# Fitting a minibinder to a Frankia SnoaL-like protein

A binder for this site has to cover hydrophobic side chains while accommodating the polar and charged groups scattered among them. The target, a SnoaL-like domain-containing protein from an unclassified Frankia, presents phenylalanines and aliphatic residues beside threonines, acids and bases, spread over helices, strands and loops. Covering a nonpolar group is generally favorable, whereas taking water away from a polar one is costly unless a new partner replaces it.

Target sequence: MRASRDATGRGDAADTKYDRGRHIVARSEPAHPAASRTDDAGRTDDAGRTDDAGRTDANERAAATANTPNAGGLVTALVSAFGDPDAIATLLAENATWWITPTTGVLGTPAVGKEKIIADLRVIFGSLYGDVQVDIHHLIEQDDLAAVRITLRASALFAEGRPYTNEYSVWAQARDGKIVQVWEYLDVAQATAQFAPPANASAPGTATN

Starting minibinder, 69 residues: SVEEFVRRAEELVRRGKALLENPDPEGMREVIREIGEFARKYFEYFASDEFLEVMAKLMALKNLLKARQ

This is the structural model for those sequences.
């Protein structure tokens, strides 16, 4: 259930900085239902375009490399698949880990392993949040790491479908065309404030304590 | 506290399971309502190891109770 290495009696000092957080993903999906819809405009001409004379093998290798799933493509696909655990499962390595922002003073412990991650996501997207939409704003990428800044919107099924929105930074490390590690940051104060008990309820959209 | 959160969830699970065994429409509606309020009241524990496990049990129970109505 946990990292393959921390199997036995080691729940130790090395992990004391991580909270046992498990609110893995606030949710997403579908951020862009038109991600690859048919633009049926007969755009095949673009496929035939060649660059100017003088293009070299380096340009062809760069183009081929750009088509290979890399960290930026993977993290973008990941947040676009929020709300759909089966789609997310296709992006994760079997030994992937997923860490989220710590709460209440202790760093979270990552969810370890695709099976555990997907089981958690099925609870989140099957029972807690529906109608997930993601707006992607910025993507940064360096080597095998990428991060994306997004706005997520959803219906909180656990709160009678109350609207939820928040800002996230989702980071992923890629290896061999799969995600091996996810770091999810969100505004914890905004999340908590949106679901405060009615005695202190205020209009949605004010993300203060 | 997390301990209170878990204790309260266990009480609600026990009440709901008892209603699945011996249905009582008014009691079932009350438990369904309490489950809905529970997540909001304790949402501050959303990153705890306990939260997701608790909510999985409560939401599954809520769905079963709704199906019995």
């Amino acid at each position: 259930m946990r990292a393959s290495r921390d199997a036995t009696g080691r729940g130790d000092a090395a992990d004391t900085k991580y909270d046992r957080g498990r609110h893995i993903v606030a949710r997403s999906e579908p951020a862009h239902p038109a991600a690859s819809r048919t633009d049926d405009a007969g755009r095949t001409d673009d496929a035939g375009r060649t660059d100017d004379a003088g293009r070299t093998d380096a340009n062809e290798r760069a183009a081929a490399t750009a088509n290979t799933p890399n960290a930026g493509g993977l993290v973008t696909a990941l947040v676009s698949a929020f709300g759909d655990p089966d789609a997310i499962a296709t992006l994760l390595a079997e030994n992937a880990t997923w860490w989220i922002t710590p709460t209440t003073g202790v760093l979270g412990t990552p969810a370890v392993g695709k099976e555990k991650i997907i089981a958690d996501l099925r609870v989140i997207f099957g029972s807690l949040y529906g109608d997930v939409q993601v707006d992607i704003h910025h993507l940064i990428e360096q080597d095998d790491l990428a991060a994306v800044r997004i706005t997520l919107r959803a219906s909180a099924l656990f709160a009678e479908g109350r609207p939820y929105t928040n800002e996230y930074s989702v980071w992923a490390q890629a290896r061999d065309g799969k995600i091996v590690q996810v770091w999810e940051y969100l505004d914890v104060a905004q999340a908590t404030a949106q679901f405060a008990p009615p005695a202190n309820a205020s209009a949605p959209g004010t993300a203060t304590n | 506290s997390v301990e209170e959160f878990v204790r309260r969830a266990e009480e609600l699970v026990r009440r709901g399971k008892a209603l699945l065994e011996n249905p009582d429409p008014e009691g079932m509606r009350e438990v369904i309502r309490e489950i809905g309020e529970f997540a909001r009241k304790y949402f501050e524990y959303f990153a705890s190891d306990e939260f997701l496990e608790v909510m999985a049990k409560l939401m599954a129970l809520k769905n079963l109770l709704k199906a019995r109505q």

All structures and outcomes here are computed predictions, with no measured affinities behind them. A script chooses the swaps, and each mutant is built on the running best and compared with it.

## 1. Binder positions 6 and 62

Carrying valine 6 to leucine and lysine 62 to arginine, the binder forms a stronger predicted interaction than the starting design. Position 6, in helix 1, has no lasting target contact either way, and position 62, in helix 3, still only grazes target Leu157. The binder shifts, however, bringing its Arg40 against target Phe158 and giving its Glu44 a backbone hydrogen bond to target Thr103. The benefit may therefore be indirect, and neither swap can claim it alone. Both are kept.

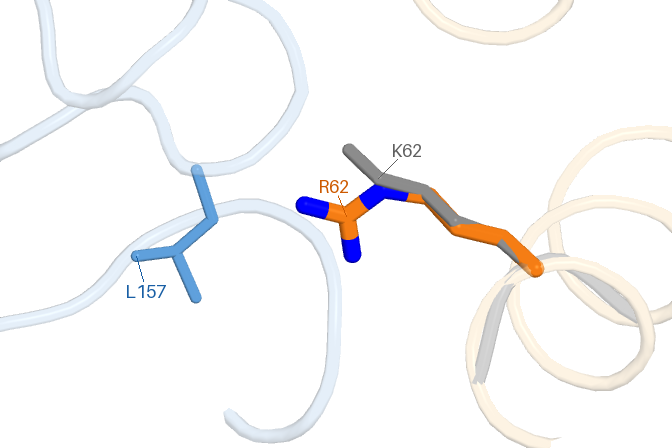
Lysine 62 to arginine beside target Leu157, with the old binder laid onto the new pose, the old side chain gray, the new one orange and the target blue. Throughout, dashed lines are the polar contacts of just the one model drawn; a bond that most other predictions lack is treated as absent in the text.

## 2. Binder positions 40 and 47

The mutant with arginine 40 to glutamine and alanine 47 to isoleucine is predicted to perform worse than the running best. In helix 2, Gln40 replaces a like-charge encounter with target Arg162 by a hydrogen bond, but leaves target Phe195. In the binder's loop, position 47 moves from target Thr103 to Ile100 and Pro102. Although binder Lys66 gains a salt bridge to target Glu160, binder Phe46 loses target Thr103, Leu186 and Val188. The lost packing may outweigh the polar gains, and both swaps are dropped.

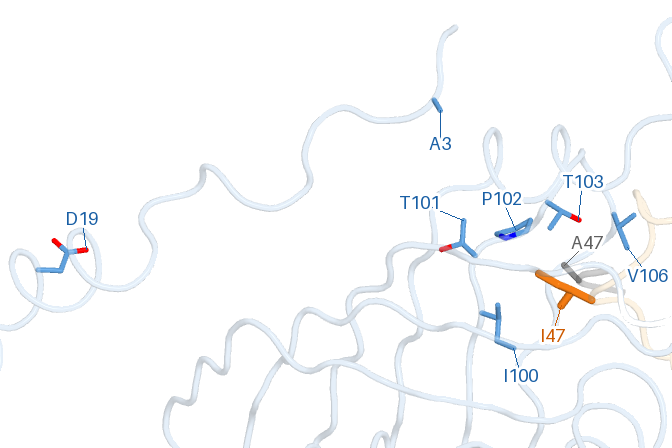
Alanine 47 to isoleucine near target Ile100, Pro102 and Thr103.

## 3. Binder positions 45, 49 and 59

Together, tyrosine 45 to valine, aspartate 49 to serine and methionine 59 to valine sharply weaken predicted affinity. In the running best, Tyr45 meets target Val106, Asp49 meets target Asp15 and Thr16, and Met59 meets target Ser127. Shorter side chains could withdraw this support from the loop and helix 3, but the mutant cannot be placed reliably, so its contacts are unknown. It is discarded.

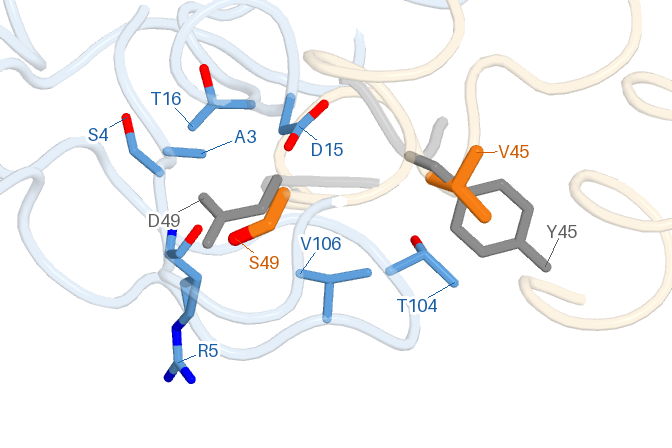
Aspartate 49 to serine and tyrosine 45 to valine, laid onto the earlier pose near target Asp15, Thr16 and Val106.

## 4. Binder position 48

Changing serine 48 to threonine seems to do little to predicted binding. This loop serine only brushes target Ala3, Thr16 and Val106, and after a shift in pose the threonine has no persistent partner. Such marginal contacts appear dispensable. Serine stays.

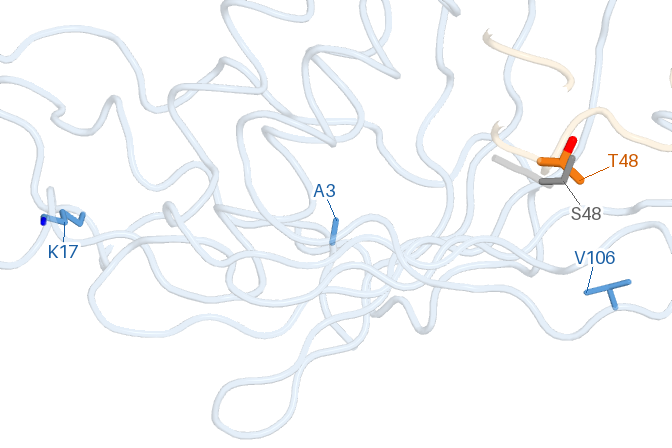
Serine 48 to threonine near target Ala3, Lys17 and Val106.

## 5. Binder positions 45 and 47

According to the prediction, tyrosine 45 to arginine with alanine 47 to asparagine makes the binder far worse at holding the target. The original loop residues rest on target Val106 and Thr103, respectively. Their strongly polar replacements may be costly to bury, although no trustworthy pose emerges to check this or to separate their effects. Neither is kept.

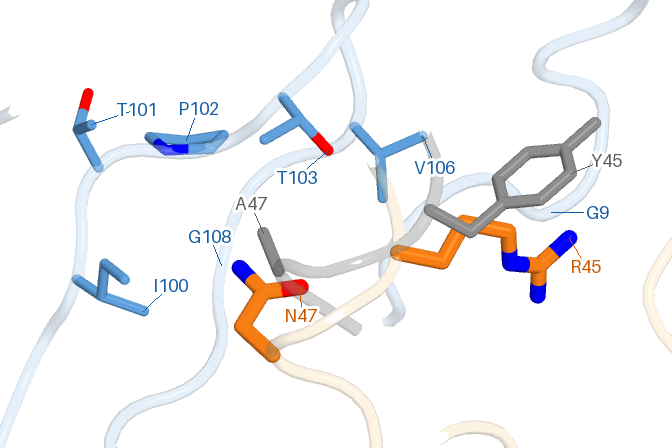
Alanine 47 to asparagine and tyrosine 45 to arginine near target Thr103 and Val106.

## 6. Binder position 40

With arginine 40 to methionine, the modelled interaction is stronger than that of the running best. Arginine lies along target Phe158, Ala159 and Phe195, but brings its positive charge close to target Arg162. Methionine retains both aromatic partners with a flexible, neutral chain, which probably relieves the repulsion. The adjusted pose also sets binder Val2 against target Val106. Met40 is carried forward.

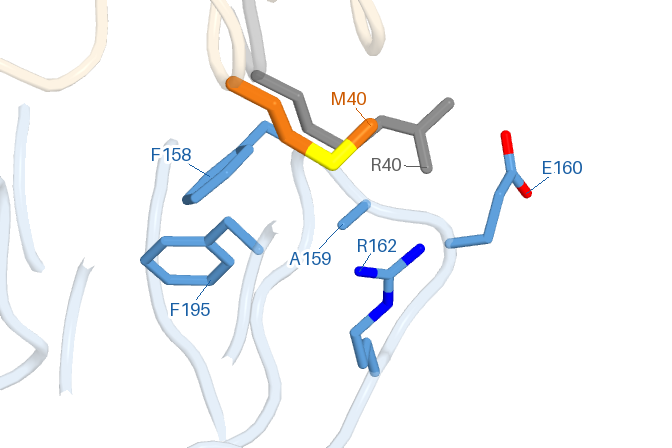
Arginine 40 to methionine among target Phe158, Arg162 and Phe195.

## 7. Binder position 39

The alanine 39 to glycine mutant is expected to perform on par with the running best. Removing this methyl group from helix 2 loosens contact with target Phe158, but binder Met55 reaches the same ring in the shifted pose, perhaps compensating. Alanine is retained.

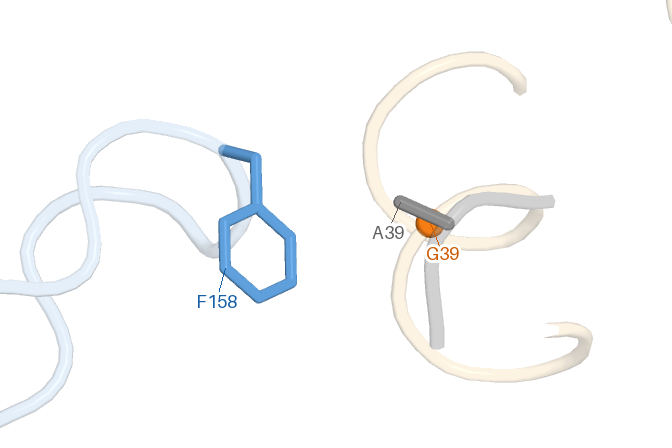
Alanine 39 to glycine beside target Phe158.

## 8. Binder position 45

Tyrosine 45 to phenylalanine leaves predicted affinity about as it is. Without its hydroxyl, the ring leaves target Leu107 and skims Thr103 and Thr104, while binder Val2 parts from target Val106. The hydroxyl thus appears inessential, but the running best is unchanged.

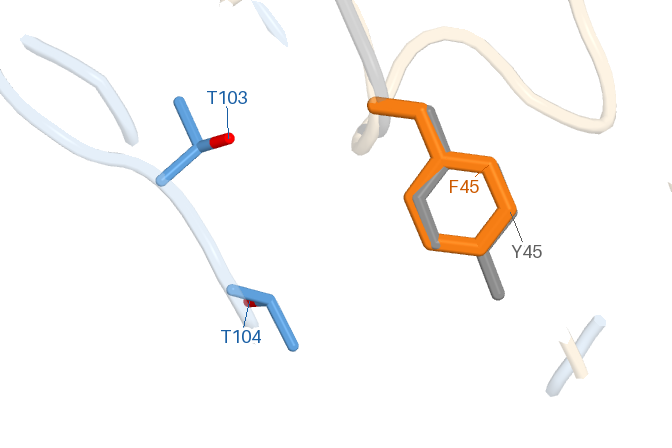
Tyrosine 45 to phenylalanine near target Thr103 and Thr104, with the old binder laid onto the new pose.

## 9. Binder positions 44, 47 and 55

Combining glutamate 44 to tryptophan, alanine 47 to threonine and methionine 55 to valine seems to hurt predicted binding badly. Where glutamate only grazes target Thr103 and Thr104, Trp44 contacts target Arg5 and Val188 and hydrogen-bonds to Thr192. Binder position 47 remains marginal. In helix 3, however, the shorter Val55 scarcely reaches target Leu128, and binder Leu52 loses target Ile124. The new contacts may fail to repay this loosened hydrophobic packing. All three swaps are dropped.

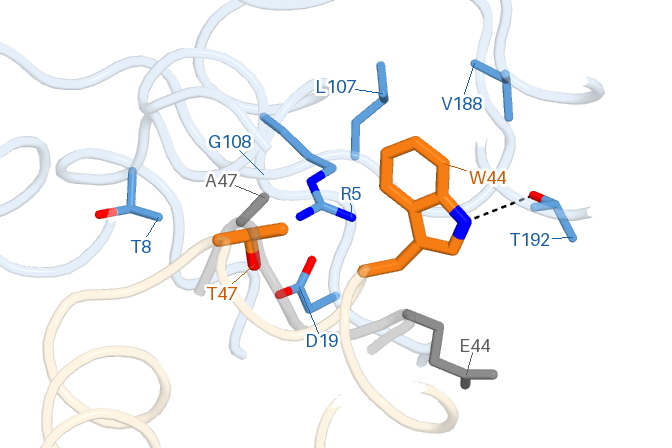
Glutamate 44 to tryptophan and alanine 47 to threonine near target Arg5, Gly108, Val188 and Thr192.

## 10. Binder position 50

In the prediction, glutamate 50 to arginine makes the binder worse at holding the target. This charge reversal in helix 3 removes only a faint contact with target Leu107, and binder Phe43 gains target Thr192 as the pose moves. The contacts do not explain the decline. Glutamate stays.

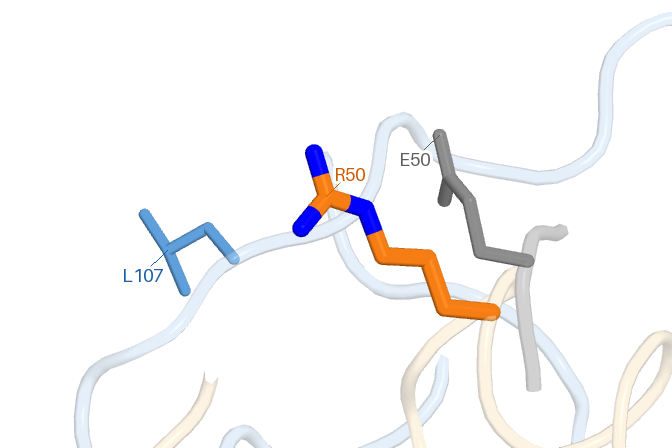
Glutamate 50 to arginine near target Leu107.

## 11. Binder position 46

Carrying phenylalanine 46 to leucine, the binder forms a weaker computed interaction than the running best. The ring extends from the binder's loop to target Ile100 and Thr103, whereas leucine manages only a glancing contact with Thr103. Both side chains are hydrophobic, so reach and shape probably make the difference. Phenylalanine is retained.

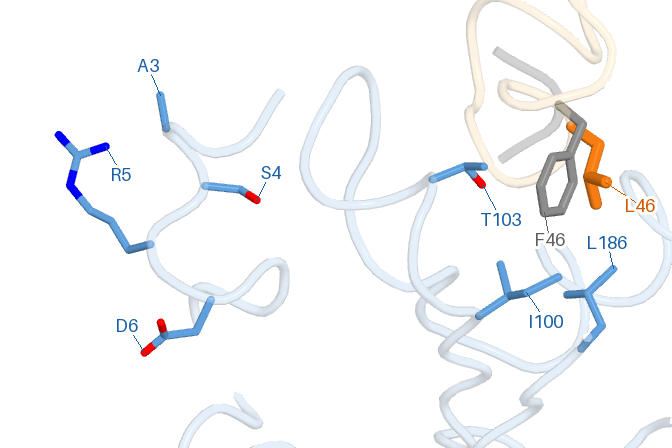
Phenylalanine 46 to leucine near target Ile100, Thr103 and Leu186.

## 12. Binder positions 5, 40 and 44

The mutant with phenylalanine 5 to tyrosine, methionine 40 to proline and glutamate 44 to glutamine is predicted to perform far worse than the running best. In helix 1, position 5 loses target Leu107 and Val2 loses target Val106. Pro40 still meets target Phe158 and Phe195, and Gln44 gains a backbone hydrogen bond to target Thr103. Proline, lacking an amide hydrogen, may also disturb helix 2, but its share is not isolated. The mutant is discarded.

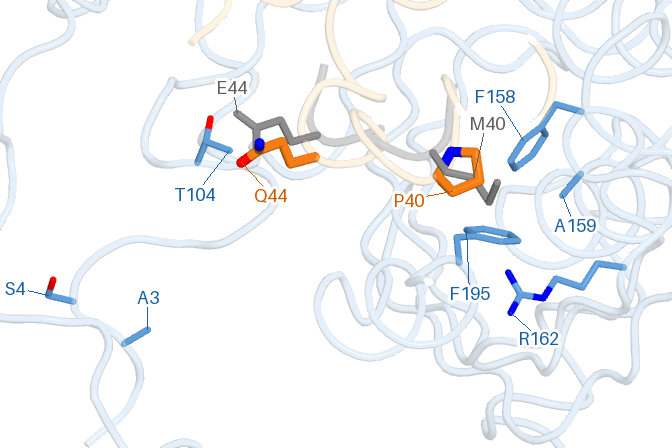
Methionine 40 to proline and glutamate 44 to glutamine near target Thr104, Phe158 and Phe195.

## 13. Binder positions 45 and 51

Pairing tyrosine 45 to phenylalanine with phenylalanine 51 to leucine lowers predicted affinity. Position 45 leaves target Leu107, while position 51 has no stable target contact before or after. Despite gains elsewhere, binder Met55 separates from target Leu128. Because the swap at 45 is neutral alone, suspicion falls on Leu51 or the combination, perhaps through a reseating of helix 3. Neither swap is kept.

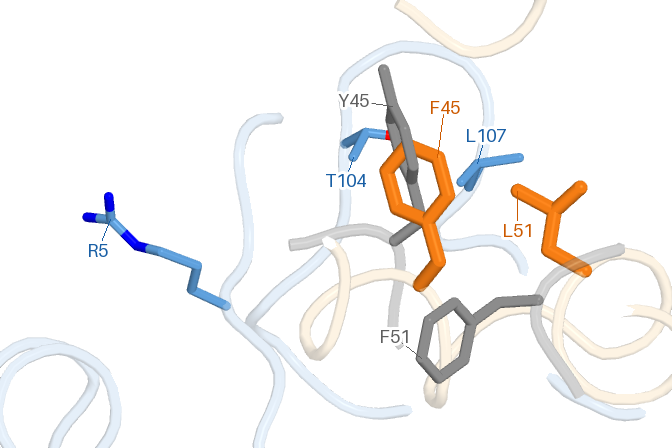
Tyrosine 45 to phenylalanine and phenylalanine 51 to leucine, with target Arg5, Thr104 and Leu107.

## 14. Binder positions 47, 48 and 57

Together, alanine 47 to isoleucine, serine 48 to threonine and lysine 57 to isoleucine seem to help predicted binding greatly. Ile47 turns light contacts into packing against target Ile100 and Pro102. Position 48 gives up target Leu107, and position 57 has no regular partner either way. Helix 3 settles differently: binder Met55 gains target Ser127, and binder Met55 and Leu58 take over target Phe158 from binder Met59.

Ile47 is a plausible contributor, since its branched chain suits its nonpolar partners. Yet it reaches the same residues in the unsuccessful mutant 2, so context apparently matters. All three swaps are carried forward.

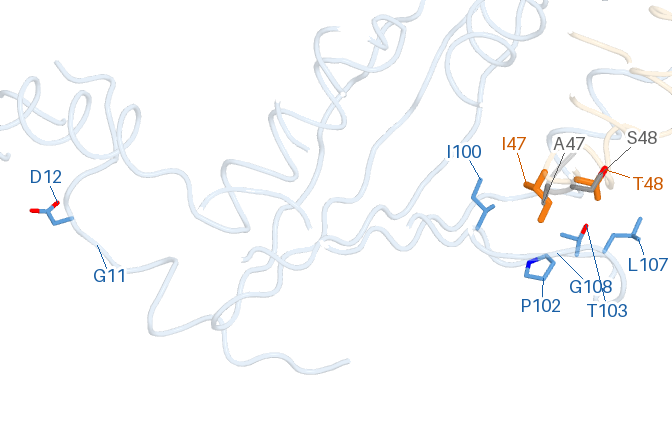
Alanine 47 to isoleucine and serine 48 to threonine near target Ile100, Pro102 and Leu107.

## 15. Binder position 51

According to the prediction, phenylalanine 51 to tryptophan leaves the binder much less able to hold the target. Phe51 now lies against target Leu128, as does its replacement. The pose shifts, with binder Ile47 gaining target Leu107 and binder Met59 losing target Ser127. The larger indole may displace helix 3, though these modest changes only partly explain so large a decline. Phenylalanine stays.

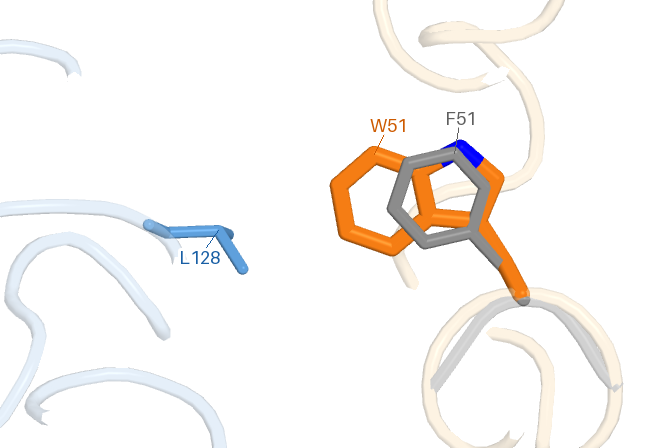
Phenylalanine 51 to tryptophan beside target Leu128, with the old binder laid onto the new pose.

## 16. Binder positions 8, 43 and 44

With arginine 8 to tyrosine, phenylalanine 43 to methionine and glutamate 44 to glycine, the modelled interaction roughly matches that of the running best. Position 8, in helix 1, remains unengaged. In the loop, Met43 keeps target Phe158 and Phe195 while exchanging Tyr129 and Ala191 for Thr192. Gly44 loses target Thr104 but preserves the backbone hydrogen bond to Thr103, which needs no binder side chain. The surviving contacts may suffice, but the swaps are not adopted.

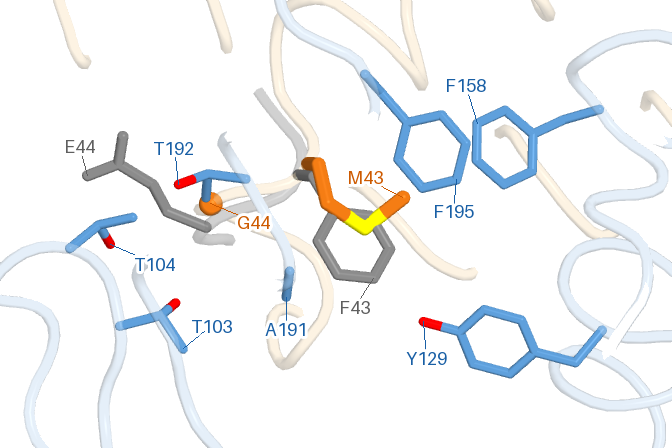
Phenylalanine 43 to methionine and glutamate 44 to glycine near target Thr103, Phe158 and Phe195.

## 17. Binder position 40

The methionine 40 to phenylalanine mutant is expected to perform far worse than the running best. The ring keeps target Ala159 and Phe195 but loses Phe158 as the binder moves. A rigid aromatic group probably cannot follow the contour that methionine fits. Met40 remains.

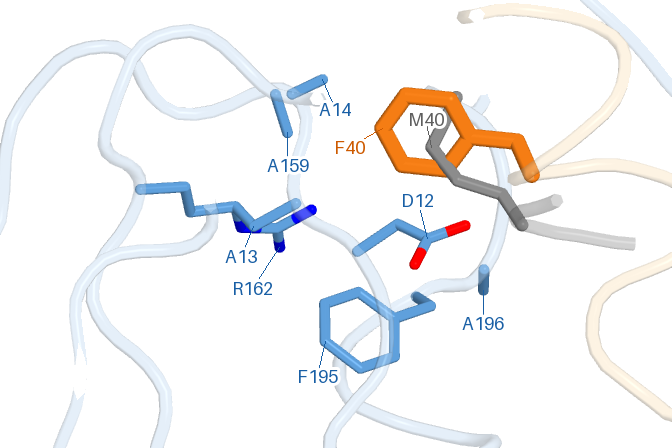
Methionine 40 to phenylalanine near target Ala159, Arg162 and Phe195.

## 18. Binder positions 43 and 46

Phenylalanine 43 to tryptophan with phenylalanine 46 to isoleucine weakens predicted affinity. Trp43 keeps target Ala191 and Phe195 but trades Tyr129 and Phe158 for Thr103 and Val188. Ile46 meets target Leu128 in place of Ile100 and Leu186, and binder Met40 loses target Phe195. The departure from target Ile100 echoes mutant 11, although either swap could be responsible. Both are dropped.

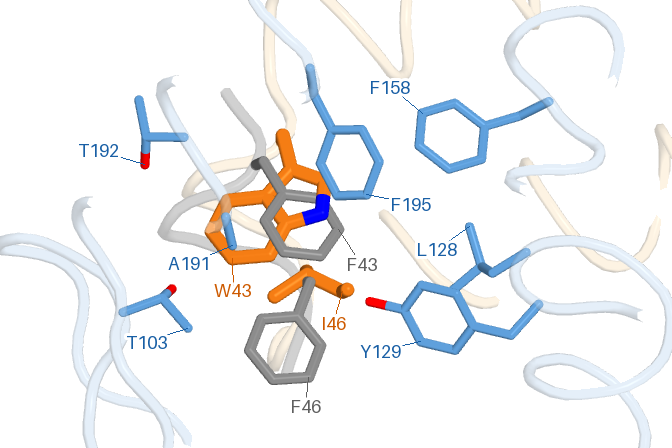
Phenylalanine 43 to tryptophan and phenylalanine 46 to isoleucine among target Thr103, Leu128, Phe158 and Phe195.

## What this target wants from a binder

The overall best is mutant 14, whose predicted binding is far better than that of the starting design and whose interface is modelled with confidence. It carries Leu6, Met40, Ile47, Thr48, Ile57 and Arg62.

Final sequence: SVEEFLRRAEELVRRGKALLENPDPEGMREVIREIGEFAMKYFEYFITDEFLEVMAILMALRNLLKARQ

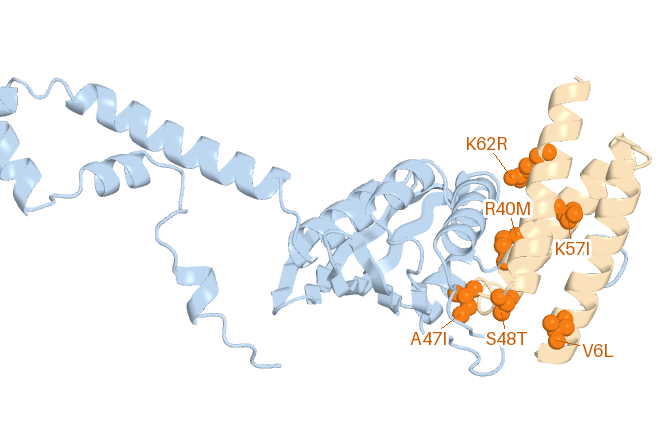
The final complex, with the target pale blue, the binder pale orange and side chains that differ from the start as orange spheres.

The predictions favor a fitted hydrophobic cover for target Phe158 and Phe195, supplied by binder Ala39, Met40, Phe43, Met55 and Leu58. Position 40 does best with flexible, neutral methionine. In the loop, they favor an aromatic Phe46 reaching target Ile100 and Leu186 and, with its accompanying swaps, a branched Ile47 against target Ile100 and Pro102. Along helix 3, binder Phe51, Leu52, Met55, Ala56 and Met59 present a nonpolar face to the target stretch from Val123 to Leu128.

Polar contacts complete the modelled interface: binder Glu44 makes a backbone hydrogen bond to target Thr103, binder Asp49 pairs with target Lys116, and binder Arg62 hydrogen-bonds to the backbone of target Leu157.

The predictions disfavor arginine or phenylalanine at binder position 40, leucine at 46, arginine at 50 and tryptophan at 51. Less certainly, because the swaps come in groups, they discourage proline at 40, losing the ring at 45, and shortening Met55 or Met59. Overall, they favor side chains whose length and shape fit the surface over those that merely add hydrophobic bulk.